# Side-chain swaps in a minibinder against the ascorbate-specific PTS system EIIA component

The target was the ascorbate-specific PTS system EIIA component from Bacillaceae.

Target sequence: MEQVHLHESRIQWEQKAGDWKDAIKKSAAPLLNDGDINETYVEAMIRNIEELGPYILIAPDVALPHARPEHGVEKAGFTVTVFKEPVPFPKGTDQSVSEARVFVCLAAVDSESHLGLLQQISGLIEDRSLIEALLQASSEADVHKALSGWNQ

Starting binder sequence: NDKPFIGGITYKQLDKIAKEVLEMYKDELKENISLKAMEKFLAEAKEEVSKALDKAAGGKLSPEIKQRLIRIIIIYLRIQMPYFALDLLQ

Predicted complex (target, then binder):
């Protein structure tokens, strides 16, 4: 599978989100603006979390927003969005605080496309020093700089 | 097309492993569809994924490659498990 290019327009930094739904929308916005996904896909991501809880919290500080490919994906891609302020997600009676700051929004056209995207981004998701550099970013330029070695 | 993924394992083999592992836990998921239950099943699935990878690769995976594949499959299961669980409610 050909590598999906992470264009500079797909790299974002935000001071904060209004809530977790706003964070999802902001992380997806570059894909939506380019027509790679539609509003149905964004709505599906939010609805899934409302029904099942924040299953997208895959590692400390990291969320992986996604939904079923058949619900509004036109072209495979992903974004990287860093929020300065942690984004809290509701958690059940376990009383754990669940939050994330690095959002990697995924859009895949099928299962093979999902695996290909995960192959690409696994180095990012699992690289603690890279995640820490992203967490220390205070601007979009800082995010671009932190990703520059990985995004080559 | 059965394209190579990593370490001689193909995309179709990975997808098949993930689906088979989900099927192993279908009754438990049908009984309790919660984030906590899903996290428990993902933790338990790691051993089943490890066995399936060894079988698919004929035991030829280096430890480093195998651990990378396990991590990728577990994330993939995390992506697929919500849809599998919701489908079981039907």

All structures and binding outcomes here were predicted by a model, and none was measured in an experiment.

## I79W

Swapping binder I79, in helix 3, for tryptophan made the mutant less likely to bind than the starting design, by the model. The isoleucine had nestled among target L64, H66, L106, H114 and L118. Tryptophan kept only the histidines, and binder Y76 also lost its contact with target H114.

A larger hydrophobic side chain does not always bury more surface. The rigid indole was probably too broad to reach the leucines in this recess. The starting design remained the running best.

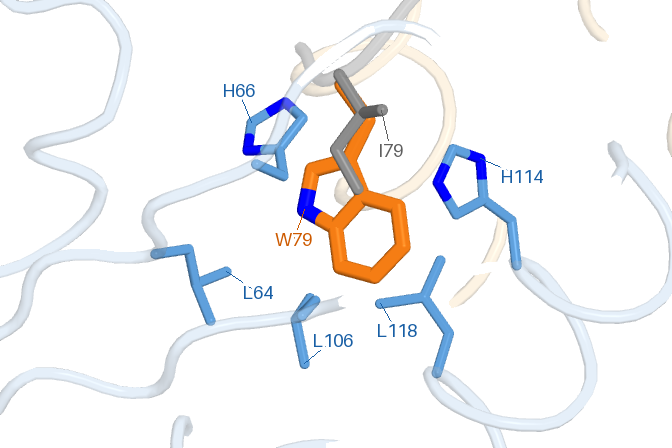
The I79W swap, with the old side chain in gray, the new one in orange, and target L64, H66, L106, H114 and L118 in blue. Only one of the repeated predictions is pictured each time, with dashes for its possible hydrogen bonds; the text counts only contacts that most of the models share.

## P82Y

P82Y, also in binder helix 3, came out ahead in the prediction. Proline had rested against target Y55, whereas tyrosine reached both Y55 and L52. Binder L89 also met target L52, although binder I79 slipped away from target L64.

Two explanations were plausible. The ring covered more hydrophobic surface, and the swap removed a proline, which lacks the amide hydrogen that a regular helix uses for bonding. This mutant could not separate the two effects. It became the running best.

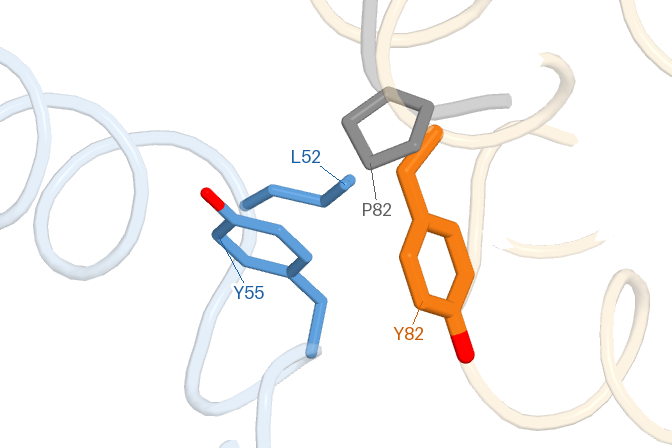
The P82Y swap beside target L52 and Y55.

## K19D and F84Y

Pairing K19D in binder helix 1 with F84Y in helix 3 left the prediction about where it was. Binder K19 had only grazed target S111, and aspartate made no lasting contact. Either ring at binder position 84 merely brushed target R68.

Both positions lay at the fringe of the interface, which may be why even a charge reversal was tolerated. Binder Y76 lost its hydrogen bond to target S111 at no evident cost, suggesting that this bond was not essential. Neither swap was kept.

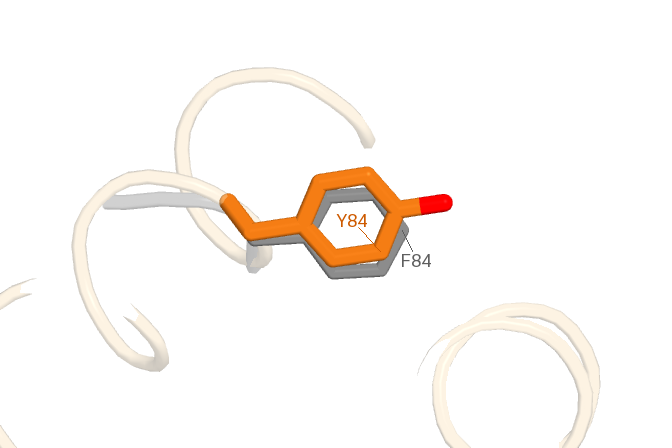
The F84Y swap, with no target residue near enough to be drawn.

## Q80H and Y82F

The mutant carrying Q80H and Y82F, both in binder helix 3, was about as likely to bind as the running best, by the model. Histidine at position 80, like glutamine, made only glancing contact with target H114. Binder F82 stayed against target L52 and Y55 and added N48.

Phenylalanine is tyrosine without the hydroxyl, so that group appeared dispensable at position 82, unless the two swaps offset each other. The running best retained Q80 and Y82.

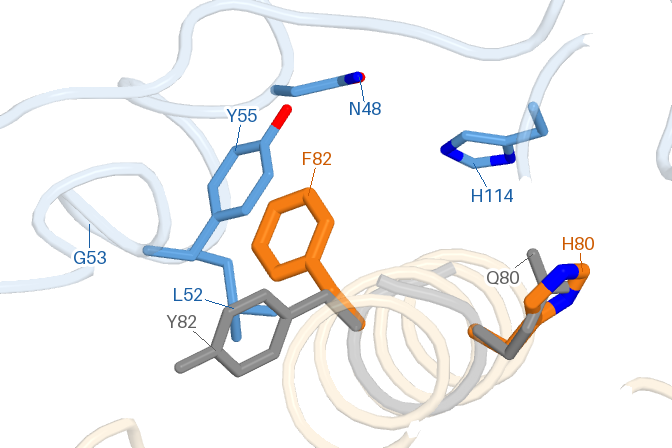
The Y82F and Q80H swaps with target N48, L52, G53, Y55 and H114.

## D15Y

With D15Y in binder helix 1, the design fell behind the running best in the prediction. Aspartate had hardly reached target S111 and L115. Tyrosine lay against target S111, E112 and L115 and formed hydrogen bonds to the backbone of S111 and E112.

The contacts did not explain the decline. Burying polar groups carries a cost in lost bonds to water, which might have played a part, and a fuller-looking interface was no guarantee of a better prediction. D15 stayed.

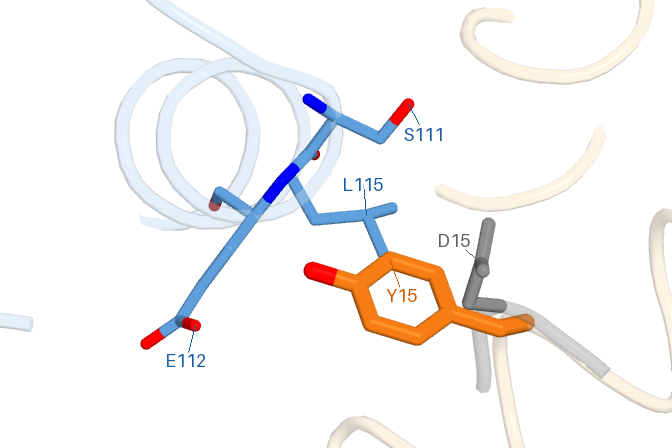
The D15Y swap next to target S111, E112 and L115.

## M38L

M38L, in binder helix 2, made no appreciable difference to predicted binding. Methionine and leucine both touched target L52. The two are hydrophobic and similar in volume, so either seemed an adequate partner for that leucine. The running best kept M38.

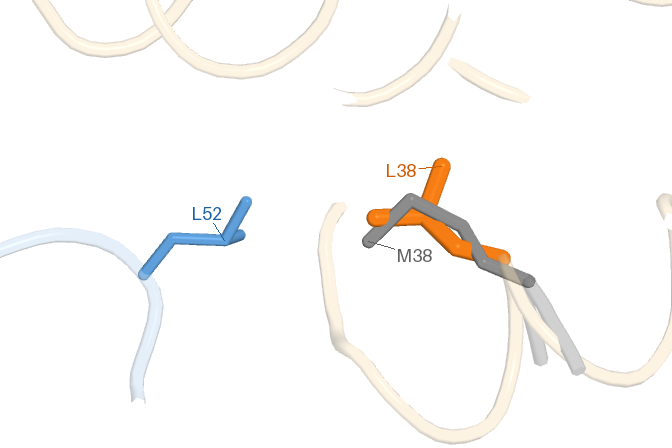
The M38L swap beside target L52.

## Y76W and D87E

Together, Y76W and D87E in helix 3 left the binder less likely to bind, by the model. Binder Y76 had lain against target H114, L115 and L118 while hydrogen bonding to S111. Tryptophan touched the same residues without that bond. Binder E87 preserved the salt bridge to target R68.

Elsewhere, binder F5 (through its backbone) and Y11 gained hydrogen bonds to target Q119, while binder K3 and Y83 lost close packing with target E112 and H66, respectively. Because the S111 bond had been lost harmlessly before, extra bulk displacing neighbors seemed a likelier cause, though either swap could have been responsible. Both were dropped.

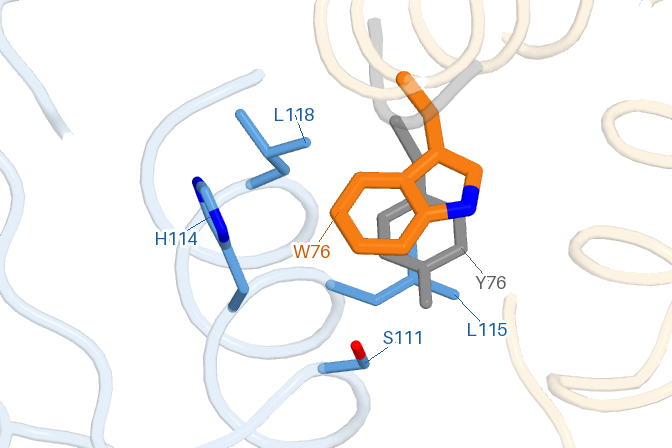
The Y76W swap among target S111, H114, L115 and L118.

## Y76R

Y76R, alone at the same helix 3 position, came out behind the running best in the prediction. Arginine formed hydrogen bonds to target H114 and to both the side chain and backbone of S111. It still lay along target H114 and L115 but no longer reached L118. Farther away, binder K36 picked up a contact with target D94.

The new polar bonds apparently did not compensate for replacing an aromatic ring with a charge beside the target's leucines. Taken with the tryptophan mutant, this suggested that tyrosine suited the site in both size and character. Y76 was retained.

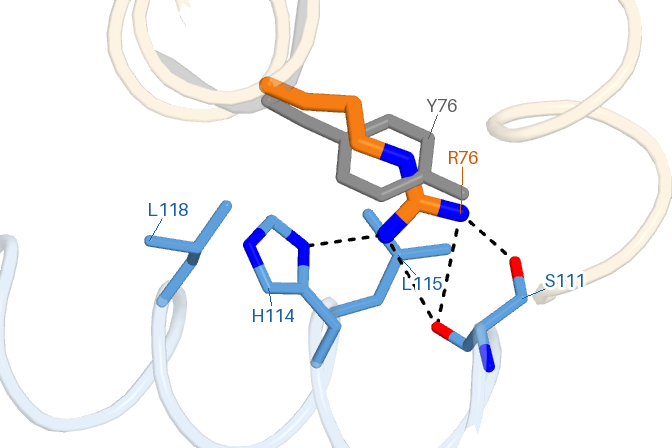
The Y76R swap with target S111, H114, L115 and L118.

## F5I and L86H

The model rated a mutant with F5I, in the binder's N-terminal loop, and L86H, in helix 3, as less likely to bind. Binder F5 had spanned target L115 and Q119. Isoleucine kept only Q119, to which its backbone made a hydrogen bond. Binder L86 had leaned on target N48 and L52, and histidine traded those contacts for a hydrogen bond to E51.

The loop also gave up other contacts: binder K3 lost its packing and salt bridge with target E112, and binder I6 left target Q119, although binder Y11, in helix 1, gained target M1. Each swap forfeited contact with a target leucine, a plausible cost that could not be divided between them. Neither was carried forward.

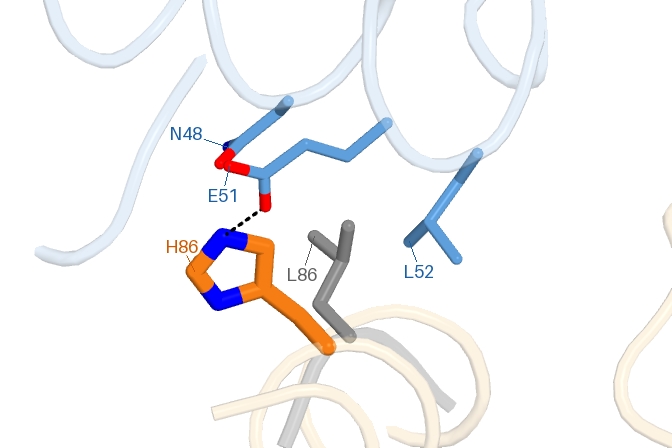
The L86H swap near target N48, E51 and L52.

## K3R

K3R, in the binder's N-terminal loop, came out level with the running best in the prediction. Arginine reproduced lysine's close contact and salt bridge with target E112, so either positive side chain appeared to serve. Binder Y83 lost a hydrogen bond to the backbone of target R68 without a clear penalty. K3 stayed in place.

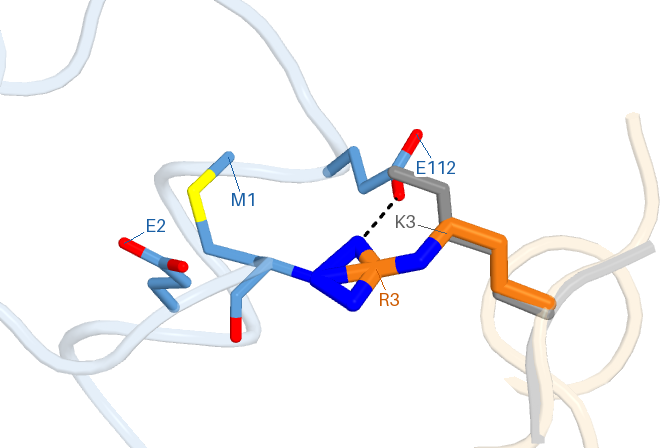
The K3R swap with target M1, E2 and E112.

## I79V and L86F

Combining I79V and L86F in binder helix 3 put the mutant behind in the prediction. Valine, a carbon shorter than isoleucine, held on to target H66 and H114 but lost L118. Binder F86 kept target N48 and L52 and added Y55. Between them, binder Y83 exchanged target H66 for H114 and lost its hydrogen bonds with target R68.

Both tryptophan and valine at position 79 had now lost target L118, consistent with a recess that fitted isoleucine closely. However, the larger ring at position 86 might also have disturbed the helix's seating. The running best was unchanged.

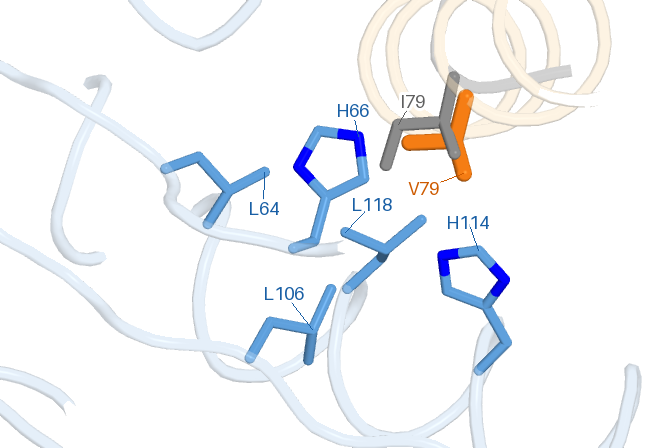
The I79V swap among target L64, H66, L106, H114 and L118.

## F84Y and L89K

F84Y and L89K, both in binder helix 3, left the design neither more nor less likely to bind, by the model. Position 84 again only skimmed target R68. Binder K89 touched target L52 as leucine had, presumably using the hydrocarbon part of its side chain while the charged tip stayed in water. Such tolerance is common at the rim of an interface. Neither swap was adopted.

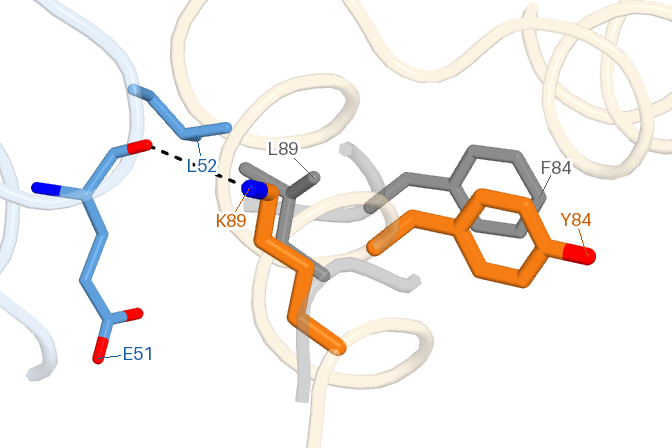
The L89K and F84Y swaps with target E51 and L52.

## I75L and Y83N

The mutant with I75L and Y83N, both in binder helix 3, was more likely to bind than the running best, by the model. Binder I75 had touched target L118 and I125, and leucine added S122. Binder Y83 had covered target H66, A67 and R68 and bonded to the backbone of the latter two. Asparagine kept only the contact with R68 and a hydrogen bond to it from the binder's backbone. Binder Q90 gained a hydrogen bond to target E51.

Leucine branches farther from the backbone than isoleucine and generally favors helices more, so it may have fitted this patch better. Still, the gain could not be assigned to either swap alone. Both entered the running best.

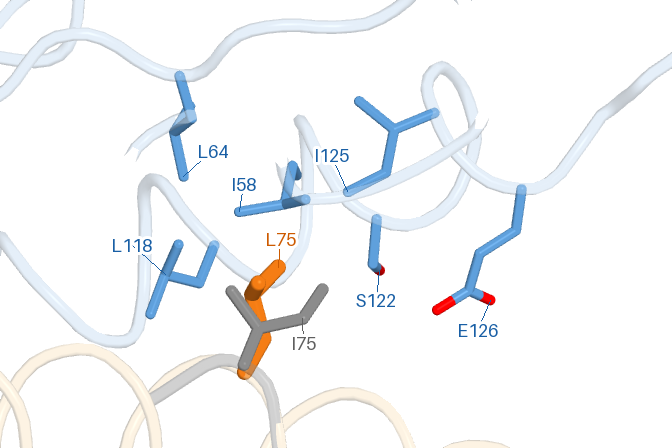
The I75L swap with target I58, L64, L118, S122, I125 and E126.

## Y82T and N83Y

Y82T, together with N83Y to restore the neighboring tyrosine in binder helix 3, came out ahead in the prediction. In the running best, binder Y82 had touched target L52 and Y55 and bonded to the backbone of Y55. Threonine simply rested against Y55. Binder Y83 lay against target A67, R68 and H114 and bonded to the backbone of A67, in place of asparagine's backbone bond to R68. Binder Y11 also gained a hydrogen bond to the backbone of target M1.

A smaller residue at position 82 may have let the adjacent ring settle better, though the swaps were not tested separately. Position 82 evidently did not require a ring, which hinted that P82Y had helped partly by removing proline. This mutant became the running best.

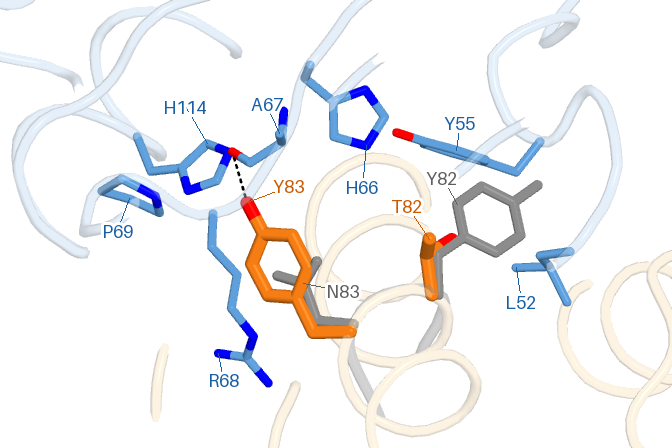
The N83Y and Y82T swaps with target L52, Y55, H66, A67, R68, P69 and H114.

## K3F and L75W

K3F in the N-terminal loop and L75W in helix 3 made the binder less likely to bind, by the model. Binder K3 had touched target M1 and formed a salt bridge with E112. Phenylalanine abandoned both for target Q119. Binder W75 kept target L118 and I125, lost S122, and added a contact with I58 and a hydrogen bond to E126.

Binder R71 lost its contact with target E126, and binder Y11 its bond to target M1, while the backbone of binder Y83 regained a bond to target R68. The missing charge pair, crowding by the indole, or both could have accounted for the decline. Neither swap was kept.

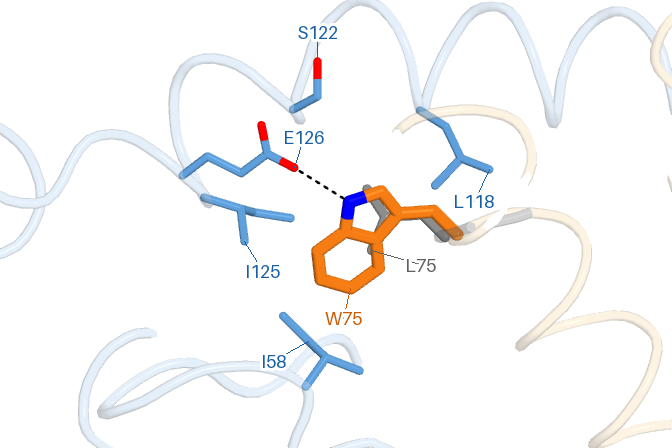
The L75W swap with target I58, L118, S122, I125 and E126.

## The best design

The best design of the series was the mutant made with Y82T and N83Y. Since position 83 had returned to tyrosine, it differed from the start only by I75L and P82T. It came out far ahead of the starting design in the prediction, and the model was confident in its interface.

Final binder sequence: NDKPFIGGITYKQLDKIAKEVLEMYKDELKENISLKAMEKFLAEAKEEVSKALDKAAGGKLSPEIKQRLIRIIILYLRIQMTYFALDLLQ

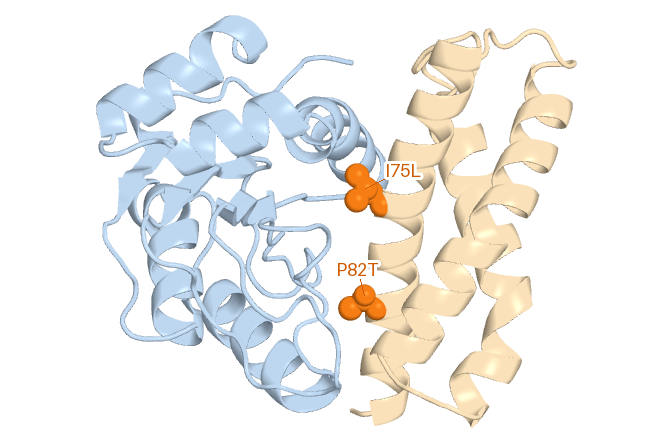
The whole final complex, with the target in pale blue, the binder in pale orange, and the side chains that differ from the start as orange spheres.

## What the predictions favored

Binder helix 3 carried most of the interface. The predictions favored medium-sized aliphatic side chains at its core: L75 against target L118, S122 and I125, and I79 against target H66, H114 and L118. Tyrosine was preferred at binder position 76, beside target H114, L115 and L118. The best design paired a small, non-proline residue at 82, facing target Y55, with tyrosine at 83, against target A67, R68 and H114.

Around this core, the favored designs kept hydrophobic cover on target L52, from binder L35, M38 and L86, and on target L115, from binder F5, Y11 and L14. They also kept complementary charges, with a positive residue at binder position 3 for target E112 and binder D87 for target R68. Binder positions 19, 80, 84 and 89 appeared tolerant of the swaps tried.

The predictions argued against tryptophan at binder position 79, arginine at 76, tyrosine at 15 and proline at 82. With less certainty, because the swaps came in pairs, they also disfavored tryptophan at 75 or 76, valine at 79, glutamate at 87, histidine or phenylalanine at 86, isoleucine at 5 and phenylalanine at 3. Overall, well-fitted hydrophobic side chains served predicted binding better than added bulk or extra hydrogen bonds.